The target is a class III aminotransferase from Pseudomonadota, possibly a single domain of it: MAALFAPPPLPLIMAAPNGARRTKSDHPCLPMTISETVAAAKACFHAGAGALHAHVRDPSGAHVLDAGLYRELLSEMRVAVPQMQVQITTEAVGKYTPEQQRELVYNVQPALVSVAVREMVPDGGENQAKAFYEWAFSHECAVQHIVYSADDLDRFFNLAAAGTLTGDSHQLLFVLGRYAAGQESAPEDLVPFLEKLAERGGGQVLDWAVCAFGHRETDCLVEAVRRGGKTRIGFENGLWNRSGERAKDNADRVRDLVSALTEHSLMPA

The starting design is a 68-residue, three-helix minibinder: SDRRILREIARLFRRMFRAWRQGDWQAERALRREGKRRHEDIMRNGSPRLRRRLRRLLKYFEAELKRM

The site centers on the target's largely nonpolar N-terminal stretch, M1 to P9. It also takes in target Q83 and Q85, the Q109 to A111 loop, and a helix end leading from F137 to the acidic E140. All structures and binding changes here are computational predictions, not measurements. Each design is made from the best so far, called the parent.

## Design 1

Should G23M with R33K be considered a gain-of-binding variant?

Yes, it is predicted to gain binding and becomes the parent. In the binder's loop, M23 rests against target Q83, which glycine only grazed. On helix 2, K33 still touches target E140, but the salt bridge passes to binder R32. Neither replacement can be credited alone.

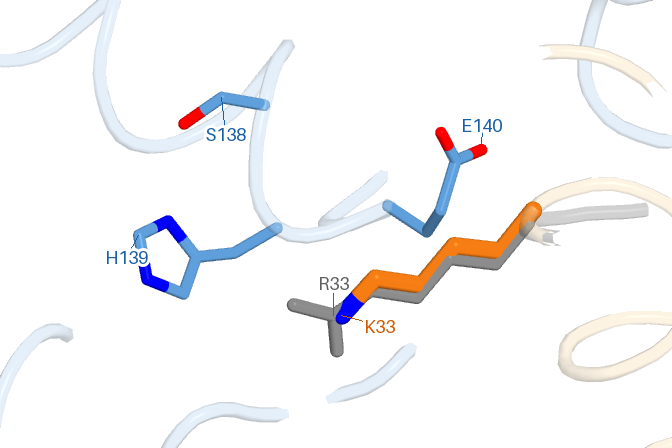
R33K beside target S138, H139 and E140, with the old side chain gray, the new one orange and target residues blue. These views use one predicted model apiece and draw its polar contacts as dashes; the text counts only contacts that most of the models share.

## Design 2

Will the target be bound less tightly after F13Y, E28R and F61W?

Yes, far less tightly, by prediction. In the parent, F13 covers target L4 and F5, F61 meets target L4, and E28 meets target P8. Larger, more polar rings may fit this nonpolar patch poorly, but no reliable pose emerges to explain the loss.

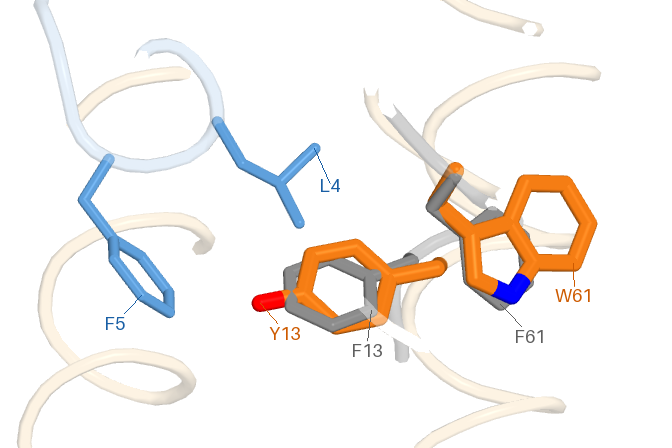
F13Y and F61W laid onto the parent's pose, near target L4 and F5.

## Design 3

Is the M16F, M23A and K33R variant going to bind the target worse?

Yes, much worse binding is expected. F16 only skims target L4, as methionine did, and A23 still meets target Q83. R33 takes the salt bridge to target E140 back from binder R32 and hydrogen-bonds to the target H139 backbone. These contacts do not explain so large a drop.

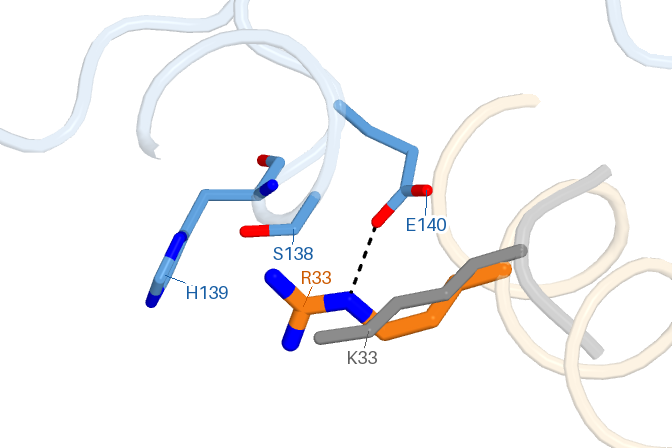
K33R beside target S138, H139 and E140.

## Design 4

Does binding rise after W20M and W25H?

No, predicted binding falls steeply, and the binder's placement becomes uncertain. The parent's W20 lies against target P8 and P9, while its W25 touches target P8, Q83 and Q85 and bonds to the Q83 backbone. Broad aromatic faces suit proline rings, so shrinking both probably removes important packing.

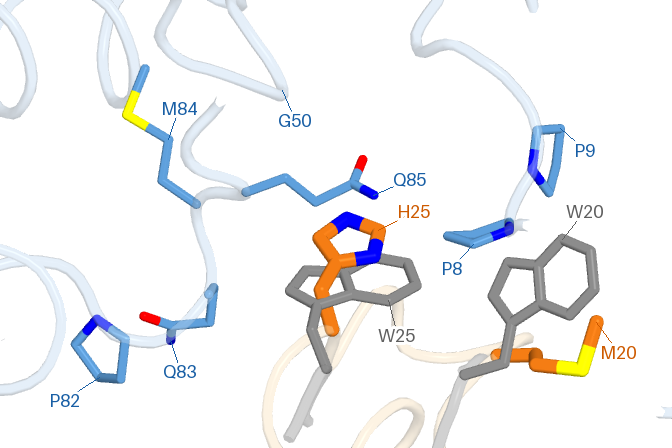
W20M and W25H among target residues including P8, P9, Q83 and Q85.

## Design 5

How does the M23G, E34A and H39V variant stack up against the parent?

It is far behind in computed binding. G23 gives up the packing on target Q83, V39 still meets target F5, and binder position 34 has no lasting contact either way. The loop may contribute, but the cause is not isolated.

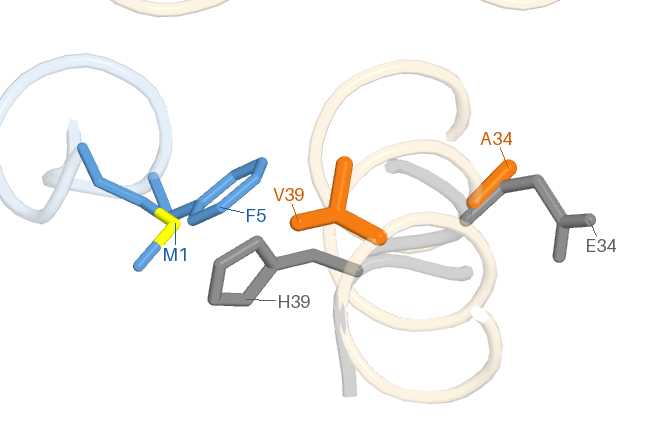
H39V and E34A, with target M1 and F5.

## Design 6

Do R29A and E62T make a gain-of-binding variant?

No, a large loss is predicted. The parent's R29, on helix 2, hydrogen-bonds to the backbone of target P110, H139 and E140, a job suited to arginine's several donors. Alanine loses these bonds. On helix 3, T62 only brushes target L4, where glutamate packed, so both replacements may cost something.

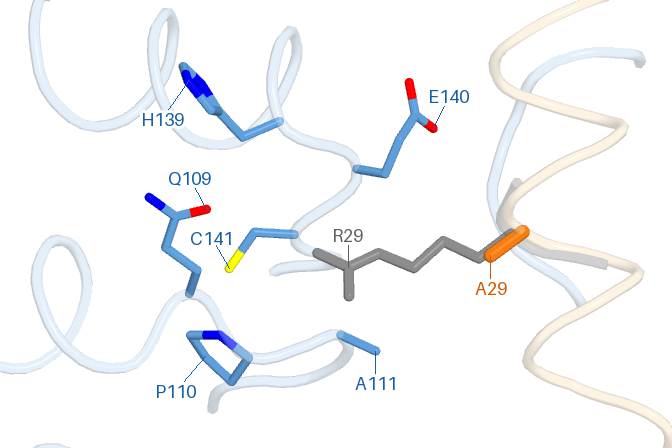
R29A near target Q109 to A111 and H139 to C141.

## Design 7

Will the target be held less tightly after R32A, H39M and F61Y?

Yes, the modelled hold is far weaker, with no dependable pose. Alanine cannot reproduce R32's packing on target F5 and P7 or its salt bridge to target E140. That is a plausible cause, though the H39 and F61 side chains, against target F5 and L4 respectively, change too.

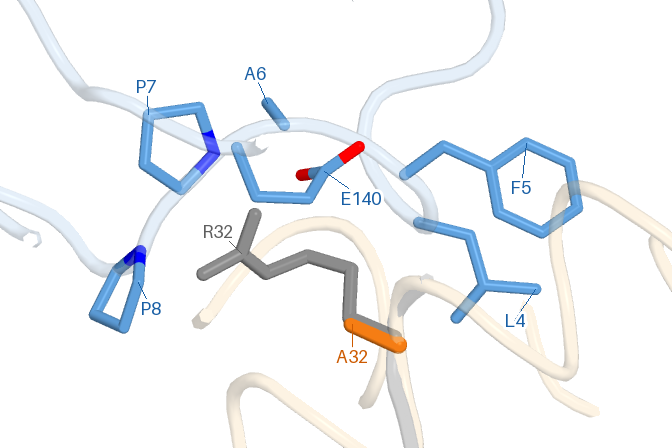
R32A laid onto the parent's pose, with target L4 to P8 and E140.

## Design 8

Is the K36I and H39W variant going to bind worse?

Yes, it is predicted to bind far worse and cannot be placed with confidence. The parent's K36 lies along target F5 and F137, bonds to the F137 backbone and pairs with target E140. Isoleucine can make neither polar link, and W39 may crowd target F5.

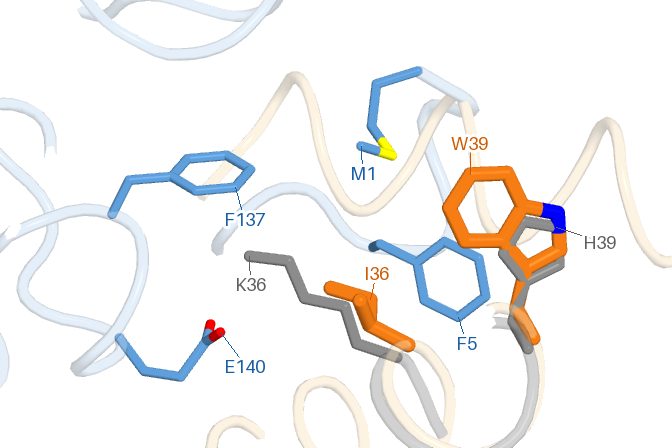
K36I and H39W laid onto the parent's pose, near target M1, F5, F137 and E140.

## Design 9

Does binding go up after M16Y, M23G and G35L?

No, computed binding drops sharply. Y16 and L35 add bulk yet hardly reach the target, and G23 again loosens contact with target Q83. Binder F13 and F17 lose their packing on target F5 and L4, and binder K36 loses its bond to target F137, suggesting a wider disturbance.

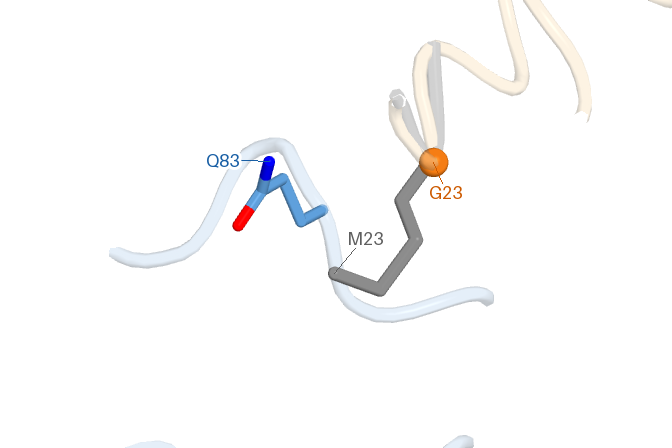
M23G beside target Q83.

## Design 10

How does the E28F, R32Y and L65W variant compare with the parent?

It trails far behind in predicted binding. Y32 bonds to the backbone of target F5 and A6 but forfeits the salt bridge to target E140. F28 keeps contact with target P8 while binder W25 loses it, and W65 trades target A3 for P9. The new contacts apparently do not make up for those lost.

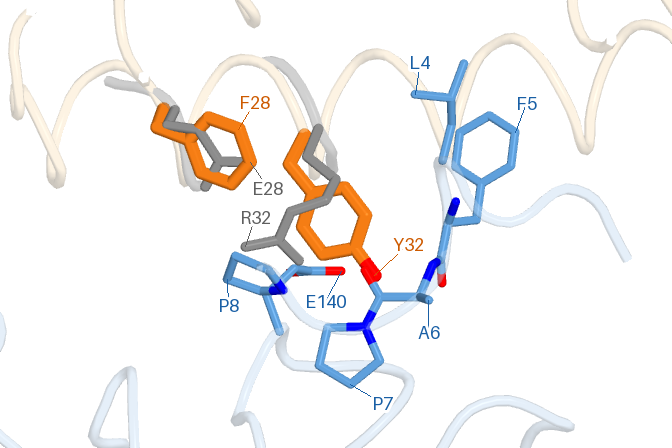
R32Y and E28F, with target L4 to P8 and E140.

## Design 11

Should K33R with K36R count as a gain-of-binding variant?

No, the predicted effect is about neutral, and the parent stays. Both replacements preserve positive charge near target E140. R33 touches that residue as lysine did, while R36 keeps lysine's contacts and adds a bond to the target S138 backbone, without evident net benefit.

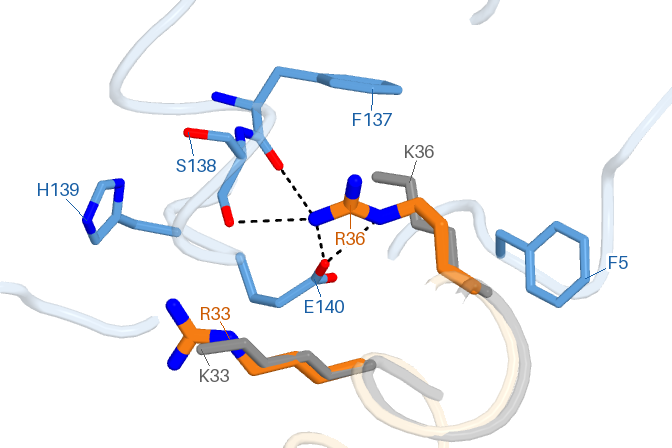
K36R and K33R near target F5 and F137 to E140.

## Design 12

Will the target be bound less tightly after K36R and L65K?

No, it is predicted to be bound more tightly, and this design becomes the parent. On helix 3, L65 only packed against target A3 and L4. K65 still touches L4 and also hydrogen-bonds to the backbone of target A3, L4 and A6, plausibly capping that short helix. R36 keeps the salt bridge and moves its backbone bond from target F137 to F5. Since K36R brought no gain alongside K33R, L65K is the likelier contributor, though it is not tested alone.

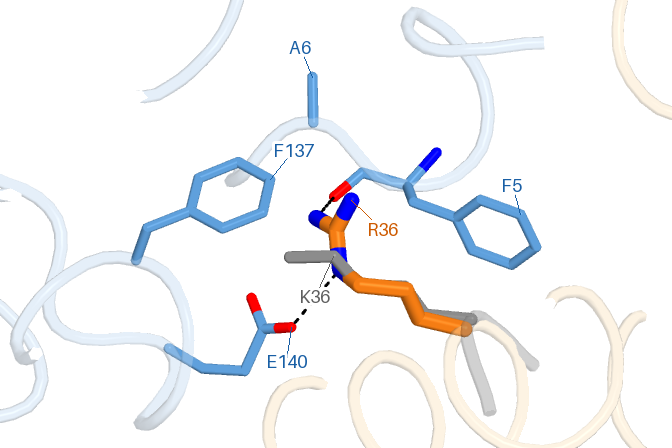
K36R with target F5, A6, F137 and E140.

## Design 13

Is the E28Y, K33R and R36K variant going to bind the target worse?

Yes, far worse, as modelled. Y28 still meets target P8, but R33 nearly loses target E140, and K36 lacks arginine's bond to target F5. Binder R29 also loses its backbone bonds to target Q109, P110 and H139, an indirect change that may account for much of the decline.

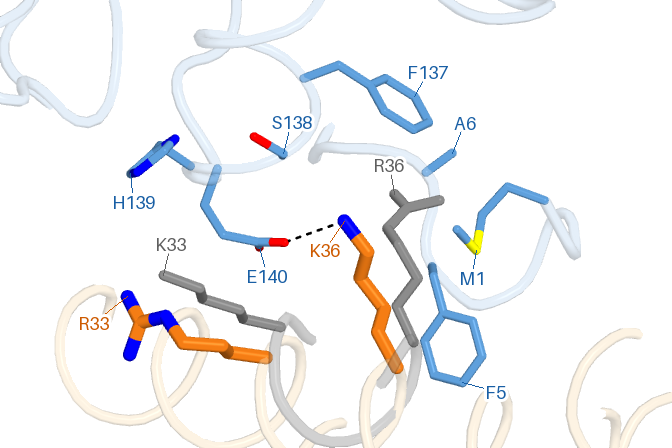
R36K and K33R near target M1, F5, A6 and F137 to E140.

## Design 14

Does binding rise after Q22T and R32Y?

No, a steep fall is predicted. T22 drops a faint contact with target Q83. Y32 bonds to the target F5 backbone but again sacrifices the salt bridge to target E140. The binder shifts, and its M16 and F17 come off target L4. Every design lacking R32 fares badly, which suggests it matters, although each carries other replacements.

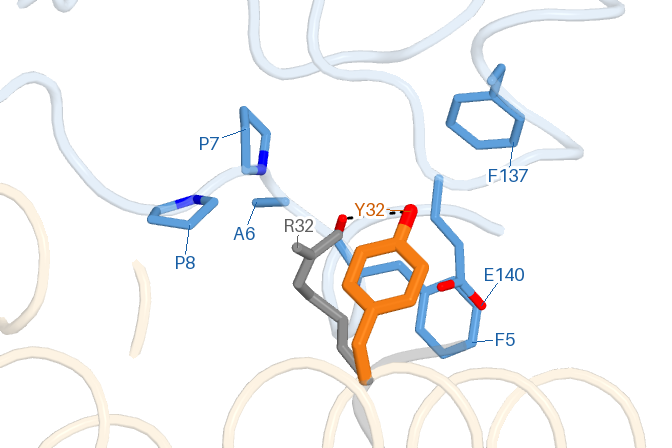
R32Y among target F5 to P8, F137 and E140.

## Design 15

How does the W20Y, H39Y and L58A variant stack up against the parent?

It is ahead in predicted binding and becomes the parent. At the end of helix 1, Y20 keeps an aromatic face on target P8 and P9. Y39 reaches target M1 as well as F5, and A58 touches target M1 where leucine touched L4. The smaller residue may leave room for Y39, but the separate effects are unknown.

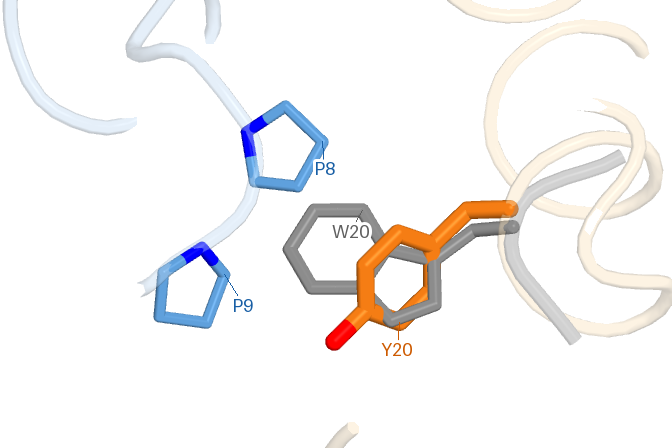
W20Y beside target P8 and P9.

## Design 16

Should M23R, E62F and K65S together be considered a gain-of-binding variant?

No, this design is expected to lose binding. R23 still meets target Q83, but F62 and S65 both disengage. Helix 3 thereby loses its bonds to the backbone of target M1, A3, L4 and A6, a likely reason for the decline.

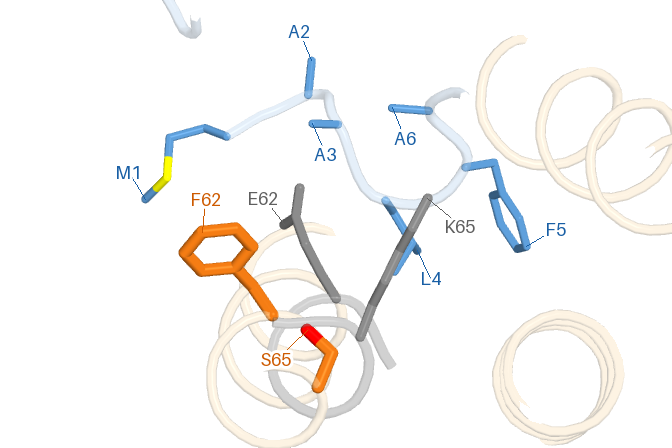
E62F and K65S, with target M1 to A6.

## What the target wants

Design 15 is the best overall, with predicted binding far better than the start's and a confidently modelled interface. It carries W20Y, G23M, R33K, K36R, H39Y, L58A and L65K.

Its sequence is: SDRRILREIARLFRRMFRAYRQMDWQAERALRKEGRRRYEDIMRNGSPRLRRRLRRLAKYFEAEKKRM

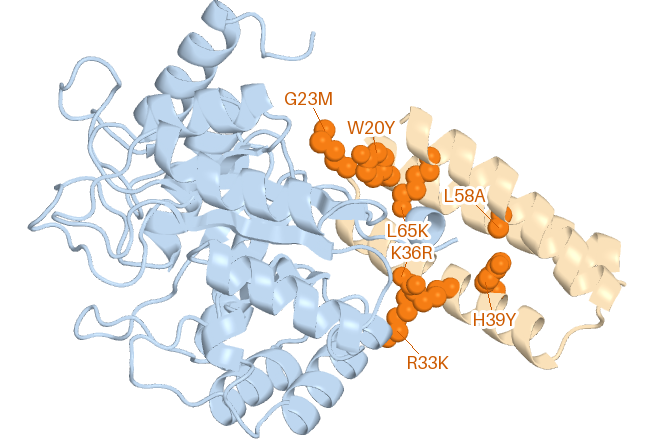
The final complex, with the target pale blue, the binder pale orange and side chains that differ from the start as orange spheres.

The predictions favor aromatic cover for the target's N-terminal stretch: binder F13 and F17 on target L4, binder F13 and Y39 on target F5, and binder Y20 and W25 by the target's prolines. Binder M23 and W25 extend this packing to target Q83.

They also favor long, basic side chains on helix 2, with R29 bonding to exposed target backbone and R32 and R36 pairing with target E140. On helix 3, they favor E62 and K65, both long and polar enough to hydrogen-bond to the target's N-terminal backbone.

They disfavor removing the charge at binder positions 29, 32 or 36, shrinking positions 20 and 25 together, and giving up the bonds from 62 and 65. Bulkier side chains at binder positions 16, 28 and 61 appear only in designs predicted to bind much worse. Because the replacements always come in groups, each of these preferences is an inference.